A glutamate in the middle of an acidic loop, cupped by the heavy chain of an antibody Fv, marks this site on a histidine kinase from Anaerovibrio lipolyticus. Every structure and binding outcome here is computed, not measured.

Target, possibly a single domain: MGLFENFKEFLDNNNYNYEVGPSDEDYNRIILTDEIRNVGRIAIYCRLDVEEKYILVDIYNIAKITSPLKRDELLRLINTLNGSTIFGKYIVTEDGDVILRYSMIDPDRLNYDHFMALLGALLTGLKEDHISKFMKLQWA

Starting Fv: VH: EVQLVESGGGLVQPGGSLRLSCAASGFDFSRGSMHWVRQAPGKGLEWVASISARTGKTYYADSVKGRFTISADTSKNTAYLQMNSLRAEDTAVYYCARRGGYYSPFLPIAYWGQGTLVTVSS VL: DIQMTQSPSSLSASVGDRVTITCRASQSIYDDLAWYQQKPGKAPKLLIYSASSLKSGVPSRFSGSRSGTDFTLTISSLQPEDFATYYCQQYNSYSITFGEGTKVEIK

Predicted structure:
């Protein structure tokens, strides 16, 4: 049984709500959602490598900051937050989307409970501290 | 800056063959995927084929399966579409295309070439 | 395959008008929908990704929304350069599909 089916089985057995996205050329996709007060729904994109070498997780819908005048301040904020965390790193895309990313290699040896516990810890840090800093910059 | 340049279009008789090329620059060609999308005169857009440059896996629309072959040469940063057993309904402008940057989780086609016209006519 | 039903096929509008174009997916595609603008003789240009996210450099008069499997592109105040054909695209599957297109013409 491959990575995609094993991950779905884990989610099913633990009663997680998710949507199964279809495969693209490189990844099978599973989508989880969560809510942040005063921000709304966020999406957690789990991209499962079709060669089964790794899992990419992107927490999306955190912020969108497109002004060139804010770019330097945004990059400094991201660098500060990234420097204070062991796992999970913020990035900003060419379109100004702020994403919290983590990845894991060799998923055949993964403890899925540890994977989900790490996701929970990252979401807690986002909700309790980091989100207000991004919202302040987004709305400034 | 991403650039995609198609070539190889032209006039061909039904049952004939033609090979399209897409020269790519401005990104890491060895990561991600390349696509062909066509547009018949006065008609909408139709996806034709895709290839992952990383894995070599290929995907085809039902309308071209068995007749068209997509390939990529990473040493030349070039994708190809070999079109065999051409039919009148294959007449279209053929666009080479790429999804958004490989750092993005989102997969819509974001970059298009200028297109090359293929006319299949007796 | 996921079918995208786009409407209307064409519309006529004046500069300053509010324009809406809809696409319906034949099944759930989550937010995996994009909107494109295409002018004659040109390749399509990406306007909206993830149903509602504006591509960098696209004017803020363009917006997208989703309700279930129904998706809407809105142009809040039509400008002369907005007369074009608009397409939706689902990317929820390997087999990418486009809507049939909506030609927006000057009244």
């Amino acid at each position: 049984m491959g990575l995609f089916e094993n991950f779905k089985e884990f989610l099913d057995n633990n009663n997680y709500n998710y949507e199964v996205g279809p495969s693209d050329e490189d990844y099978n996709r599973i989508i989880l959602t969560d809510e942040i007060r005063n921000v709304g729904r966020i999406a957690i994109y789990c991209r499962l490598d079709v060669e089964e070498k790794y899992i990419l997780v992107d927490i999306y819908n955190i912020a969108k900051i497109t002004s060139p005048l804010k770019r330097d301040e945004l990059l400094r904020l991201i660098n500060t937050l990234n420097g204070s965390t062991i796992f999970g790193k913020y990035i900003v895309t060419e379109d100004g989307d702020v994403i919290l990313r983590y990845s894991m290699i060799d998923p055949d040896r993964l403890n899925y409970d540890h994977f989900m516990a790490l996701l929970g810890a990252l979401l807690t840090g986002l909700k309790e501290d980091h989100i207000s800093k991004f919202m302040k910059l987004q709305w400034a | 800056e991403v650039q995609l340049v198609e070539s190889g279009g032209g006039l061909v008789q039904p049952g004939g063959s033609l090979r399209l090329s897409c020269a790519a620059s401005g990104f890491d060609f060895s990561r991600g995927s390349m696509h062909w999308v066509r547009q018949a005169p006065g008609k909408g857009l139709e996806w034709v084929a895709s290839i992952s440059a990383r894995t070599g896996k290929t995907y085809y629309a039902d309308s071209v399966k068995g007749r068209f072959t997509i390939s990529a040469d990473t040493s030349k940063n070039t994708a190809y579409l070999q079109m065999n057993s051409l039919r009148a309904e294959d007449t279209a402008v053929y666009y080479c295309a790429r999804r958004g940057g490989y750092y993005s989780p989102f997969l819509p086609i974001a970059y298009w070439g200028q297109g090359t016209l293929v006319t299949v006519s007796s | 395959d996921i079918q995208m039903t786009q409407s209307p096929s064409s519309l006529s509008a004046s500069v300053g008008d509010r324009v809406t174009i809809t696409c319906r997916a034949s099944q759930s595609i989550y937010d995996d929908l994009a909107w494109y603008q295409q002018k004659p003789g040109k390749a399509p240009k990406l306007l909206i990704y993830s149903a509602s996210s504006l591509k960098s450099g696209v004017p803020s008069r363009f917006s997208g929304s989703r309700s279930g499997t129904d998706f809407t592109l809105t142009i809040s105040s039509l400008q002369p350069e907005d007369f074009a054909t608009y397409y939706c695209q689902q990317y929820n599957s390997y087999s990418i599909t486009f809507g049939e297109g909506t030609k927006v013409e000057i009244k």

Numbering runs sequentially along each chain. Fv residues are marked heavy or light, and unmarked residues are the target's. The glutamate is E25, and its loop lies beside a sheet bearing I31, Y45 and Y60. The starting Fv is the first working design.

Step 1. There is reason to expect that heavy S33->H/R99->K/P105->R makes binding much weaker. Originally heavy S33 rests against E25, heavy R99 forms a salt bridge with it, and heavy P105 lies on D58 and I99. The variant cannot be placed reliably, so the cause stays open.

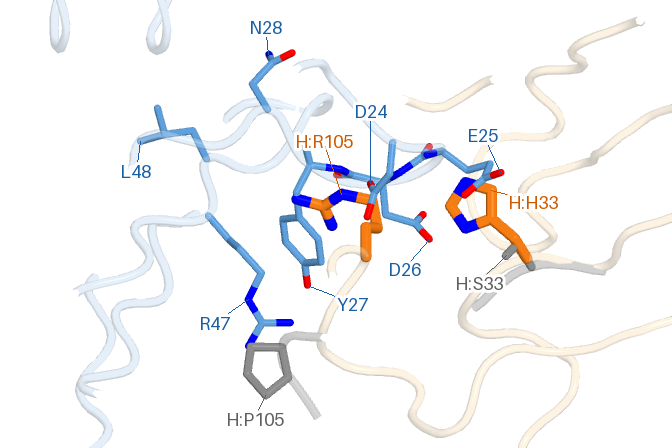
Heavy P105->R/S33->H overlaid on the earlier pose near D24, E25 and R47, with old side chains gray, new ones orange and target residues blue. In every panel, a dashed line is a polar contact in that particular model; the text goes by what most predictions agree on, which may be fewer bonds.

Step 2. Once heavy S33->F/L107->F/light D32->K is made, the predicted interaction is badly undermined. Heavy S33 and L107 sat against E25 and D24, while light D32 grazed R29 and Y45. Again no dependable pose emerges. Both steps enlarge heavy S33, hinting at little room beside E25.

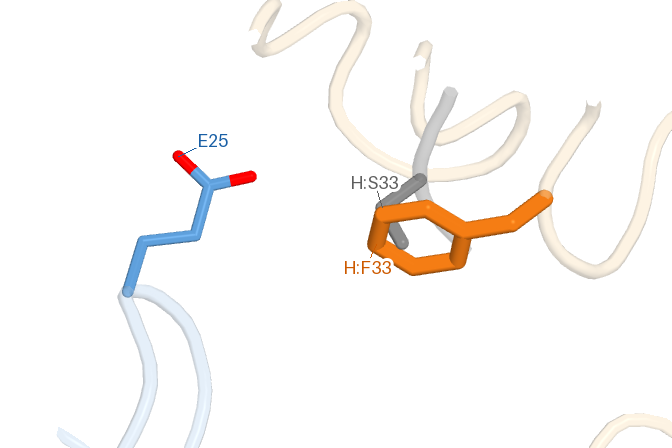
Heavy S33->F beside E25.

Step 3. Taken on its own, heavy Y103->T/light Y30->I appears to disfavor predicted binding. Heavy T103 keeps the backbone hydrogen bond to R101. Light I30 reaches E19 but loses the tyrosine's packing on I31 and T33, the likelier cost.

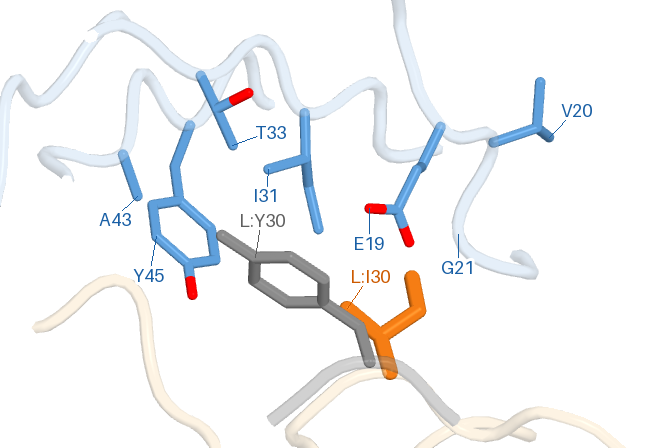
Light Y30->I near E19, I31 and T33.

Step 4. Heavy G100->S/Y103->D/light I29->Y is expected to make binding stronger. Heavy position 100 still has no steady contact, heavy D103 keeps the backbone bond to R101, and light Y29 newly brushes E19 and V20. Elsewhere, light N92 leaves P22, heavy R99 gains a salt bridge to D24, and the heavy P105 backbone bonds to R29. An aspartate may suit the nearby arginine, though credit cannot be divided. All three replacements enter the working design.

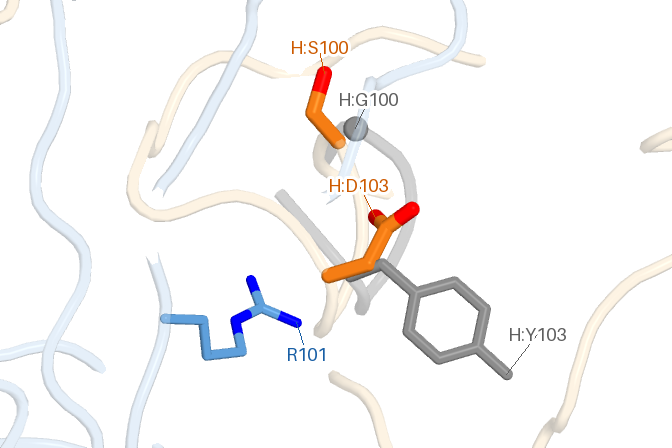
Heavy Y103->D/G100->S with R101.

Step 5. With heavy S50->H/T55->K, the modelled interaction is severely weakened. The old residues packed on E25 and E51, and neither new one holds a contact. Heavy S33 also loses E25, and heavy R54 its bond to the D26 backbone. Larger side chains seem to pry the acidic loop away.

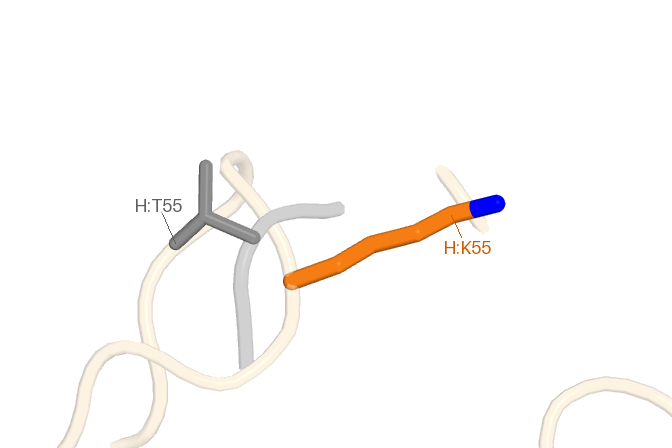
Heavy T55->K, with the old binder overlaid on the new pose and no target residue close enough to draw.

Step 6. Heavy F106->G/light Y30->S appears strongly unfavorable in the prediction. Heavy F106 covered Y45 and Y60, whereas glycine only skims R29. Light Y30 covered I31, A43 and Y45, and serine retains just I31. A new salt bridge from light D31 to R41 apparently cannot make up for the missing rings.

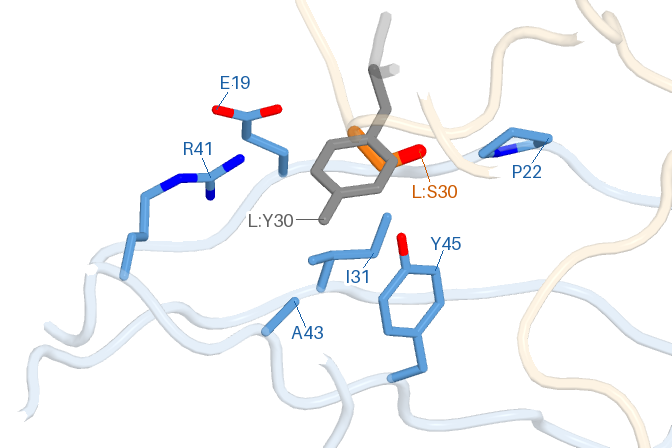
Light Y30->S near I31, A43 and Y45.

Step 7. There is reason to expect that heavy Y102->N/light Y94->N makes binding stronger. Heavy N102 gives up packing on Y27 and a backbone bond to R47. Light N94 keeps the backbone pairing with S23 and trades packing on D24 and E25 for a hydrogen bond to the D24 backbone. Heavy S50 gains a bond to E25 and heavy D103 meets T93, so the smaller residues may let neighbors settle. Both replacements are kept.

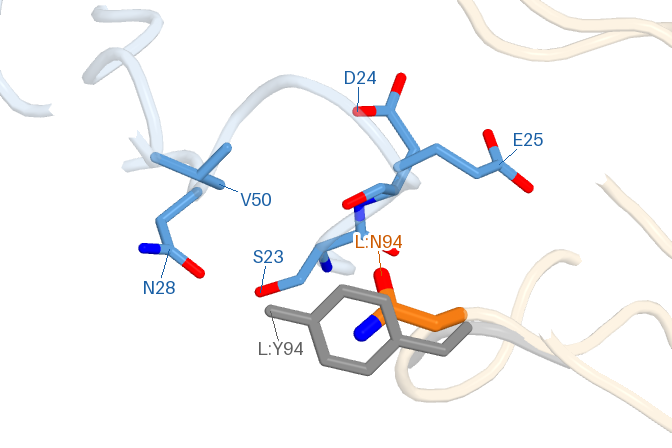
Light Y94->N beside S23, D24 and E25.

Step 8. Once heavy S52->N/light Y30->I/N94->Y is made, predicted binding falls sharply. Heavy N52 still engages E25 and D26, but heavy S33 and S50 lose contacts with E25, and light Y94 has no steady partner. Light I30 retains E19 and I31 while losing T33, A43, Y45 and the tyrosine's hydrogen bond to R41. Both loop and sheet seem more loosely held.

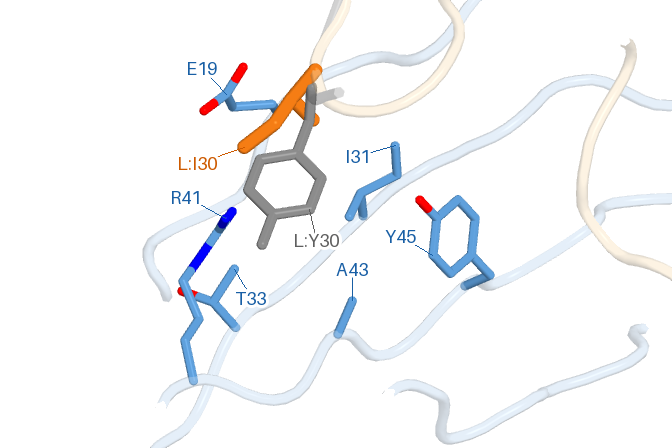
Light Y30->I facing I31, R41 and Y45.

Step 9. Heavy R54->G/L107->V appears to disfavor modelled binding greatly. Glycine abolishes the salt bridges to D26, D49 and E51. Valine leaves the leucine's site on P22, D24 and R29, merely grazing Y60. The Fv adopts a different pose, plausibly because these anchors are gone.

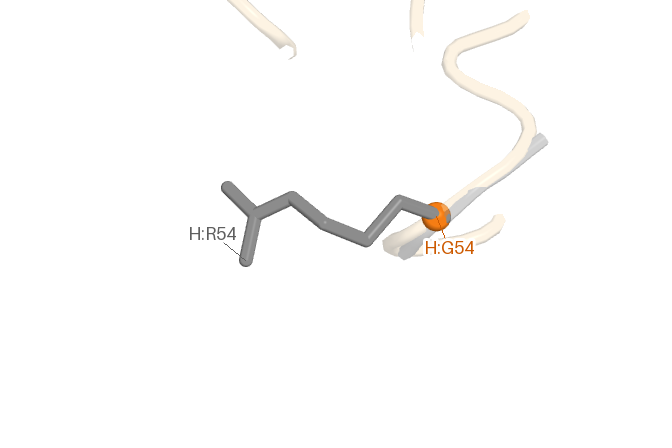
Heavy R54->G, with the old binder overlaid on the new pose and no target residue within drawing range.

Step 10. Heavy P105->E/L107->W is expected to make binding far weaker. Proline packed on Y45 and D58 and bonded to R29 through its backbone, while glutamate only brushes R47 and R101. Tryptophan lies on Y60 instead of the leucine's site, and heavy F106 loses Y60 as the pose shifts. Charge near D58 or added bulk could be responsible.

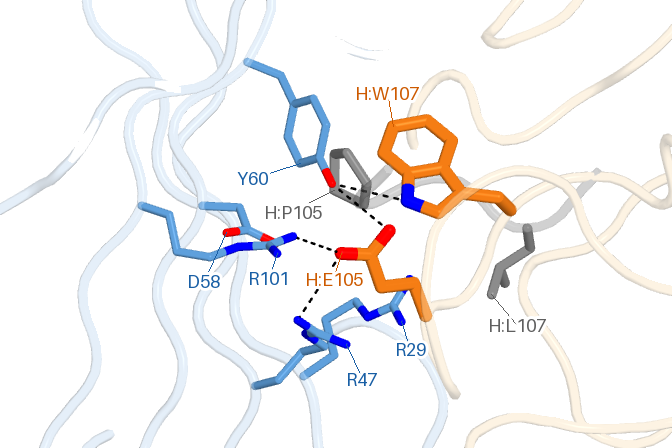
Heavy P105->E/L107->W near R29, D58 and Y60, with the old binder overlaid on the new pose.

Step 11. With heavy N102->E/light Y29->M/S93->H, the computed interaction is undermined. Heavy E102 bonds to Y27 and R47, unlike the loosely engaged asparagine, but brings negative charge close to D26. Light M29 loses the ring's packing on V20, G21 and P22, and light position 93 still just skims S23. Repulsion and lost packing are both plausible costs.

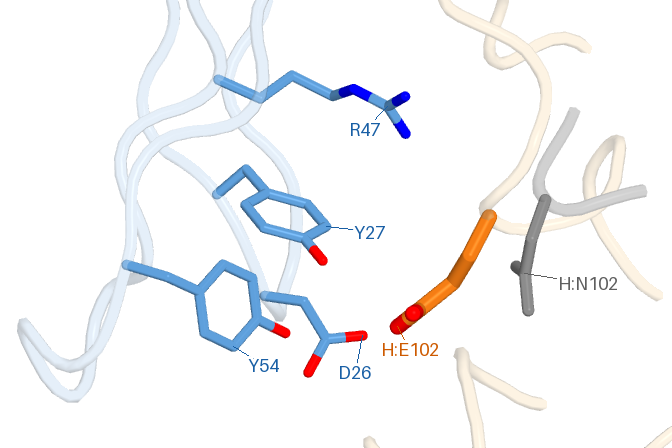
Heavy N102->E among D26, Y27 and R47.

Step 12. Heavy S52->T/K57->Q appears highly unfavorable to predicted binding. Heavy S52 packed on E25 and bonded to D26, while heavy K57 had no stable contact. No trustworthy pose results, leaving crowding by the added methyl and loss of positive charge as guesses.

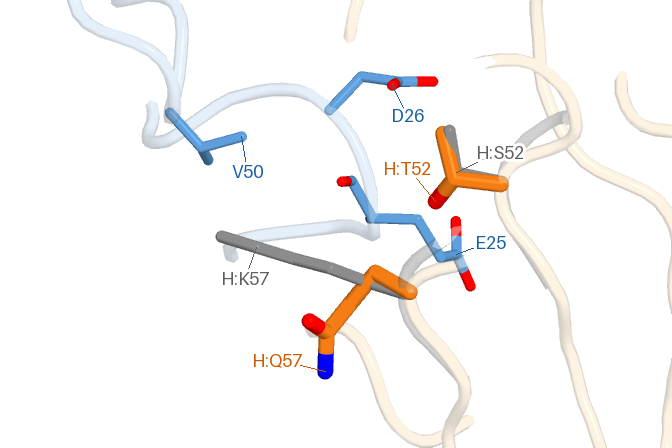
Heavy S52->T/K57->Q overlaid on the earlier pose near E25, D26 and V50.

Step 13. There is reason to expect that heavy S104->K/light Y30->L/L54->K makes binding much weaker. Heavy K104 reaches R47 and T93 and bridges to D95, where serine made only glancing contacts. Light K54 preserves the backbone bond to K64. Light L30, however, holds only E19 and I31, and light Y29 slips off G21 and P22, losses that seem to outweigh the salt bridge.

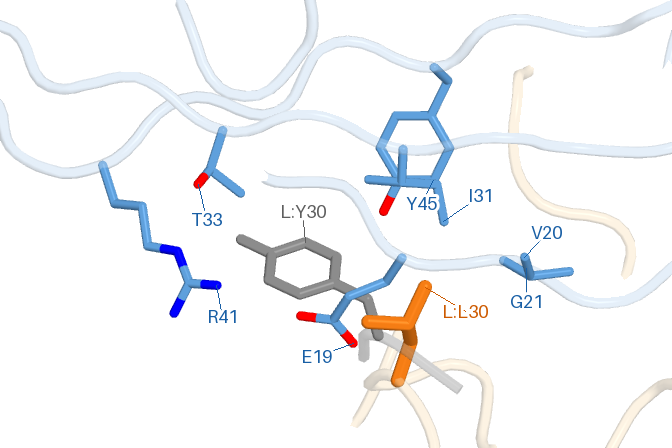
Light Y30->L near E19, I31 and R41.

Step 14. Once heavy T55->S/light Y30->L/S53->T is made, the predicted interaction is badly undermined. The old residues respectively touched E51, spanned the sheet and bonded to Y60. The variant's placement is too uncertain to show which loss matters.

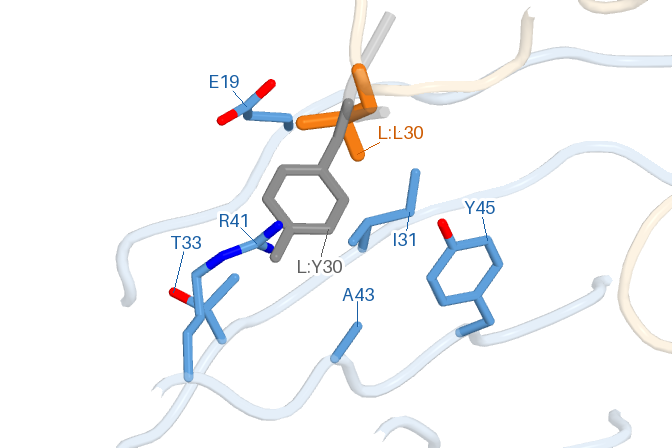
Light Y30->L with I31, T33 and Y45.

Step 15. Heavy R99->E/S100->I appears to disfavor computed binding strongly. Heavy R99 grazed D24, and glutamate makes no lasting contact. Heavy position 100 swaps a faint touch on E94 for one on D95. The pose shifts and heavy S33 and S50 lose bonds to E25, consistent with repulsion from the acidic loop.

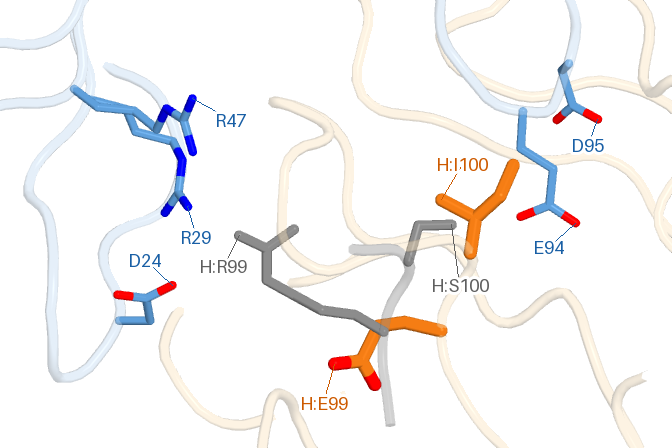
Heavy R99->E/S100->I near D24, E94 and D95.

Step 16. Heavy P108->A/light N94->Y is expected to make binding stronger. Neither proline nor alanine holds the target. Light Y94 keeps the S23 backbone pairing and packs on D24 rather than bonding to it, while light Y91 gains packing and a hydrogen bond on E25. Alanine may let the heavy loop relax. Light Y94 made no steady contact in step 8, so its value seems to depend on context. Both replacements join the working design.

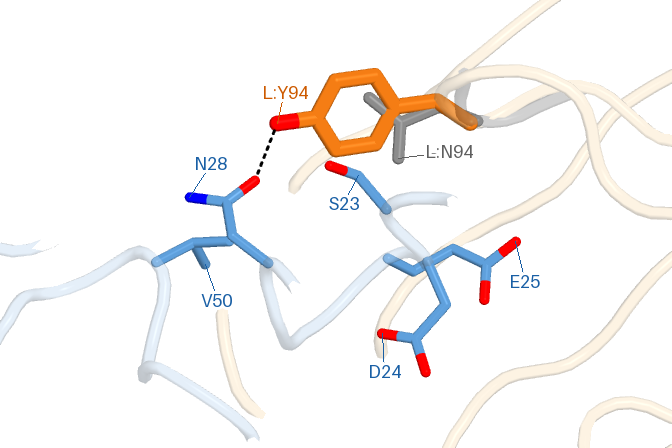
Light N94->Y beside S23, D24 and E25.

Step 17. With heavy S104->I/light Y30->M/D32->F, the modelled interaction is weakened. Heavy I104 loses serine's backbone bond to R47. Light F32 extends beyond the aspartate's P22 contact to R29, I31 and Y45, but light M30 packs only on E19 and I31. The new ring apparently does not cover these losses.

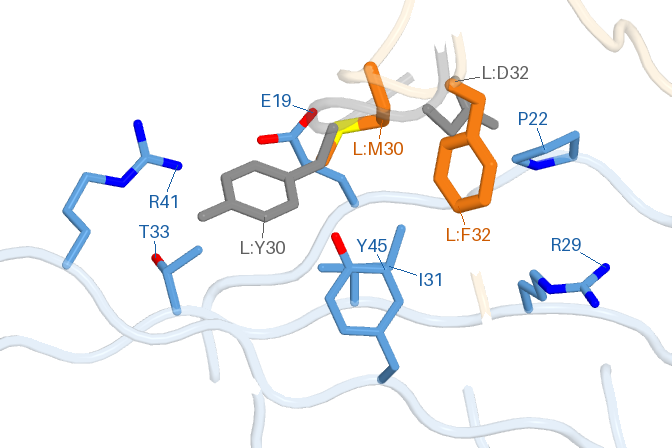
Light Y30->M/D32->F near P22, I31 and Y45.

The best design is that of step 16, with a confidently modelled interface and predicted binding far stronger than at the start. It carries heavy G100->S/Y102->N/Y103->D/P108->A/light I29->Y, with light Y94 restored.

Final Fv: VH: EVQLVESGGGLVQPGGSLRLSCAASGFDFSRGSMHWVRQAPGKGLEWVASISARTGKTYYADSVKGRFTISADTSKNTAYLQMNSLRAEDTAVYYCARRSGNDSPFLAIAYWGQGTLVTVSS VL: DIQMTQSPSSLSASVGDRVTITCRASQSYYDDLAWYQQKPGKAPKLLIYSASSLKSGVPSRFSGSRSGTDFTLTISSLQPEDFATYYCQQYNSYSITFGEGTKVEIK

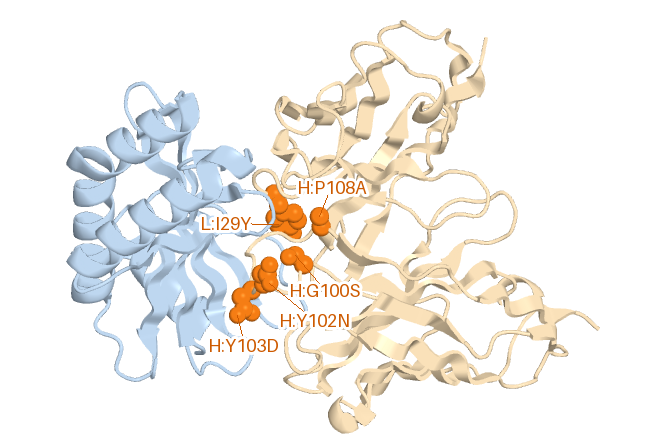
The final complex, target pale blue and binder pale orange, with side chains that differ from the start as orange spheres.

Because replacements always come in groups, single-position preferences are inferences. Around E25 and D26, the predictions favor small serines at heavy 33, 50 and 52, backed by arginines: heavy R99 for D24 and E25, and heavy R54 for D26, D49 and E51. Light Y91 and Y94 complete the hold on this loop.

On the sheet and its edge, they favor shape-matched packing from heavy P105, F106 and L107 and light Y29 and Y30. Every variant lacking light Y30 fares worse. Small polar residues suit heavy 102 to 104, near R47 and R101. Light Y49 and K55, never varied, engage K64, E94, D95 and D97. The predictions discourage bulk beside E25, acids at heavy 99, 102 or 105, and giving up the rings that lie on the sheet.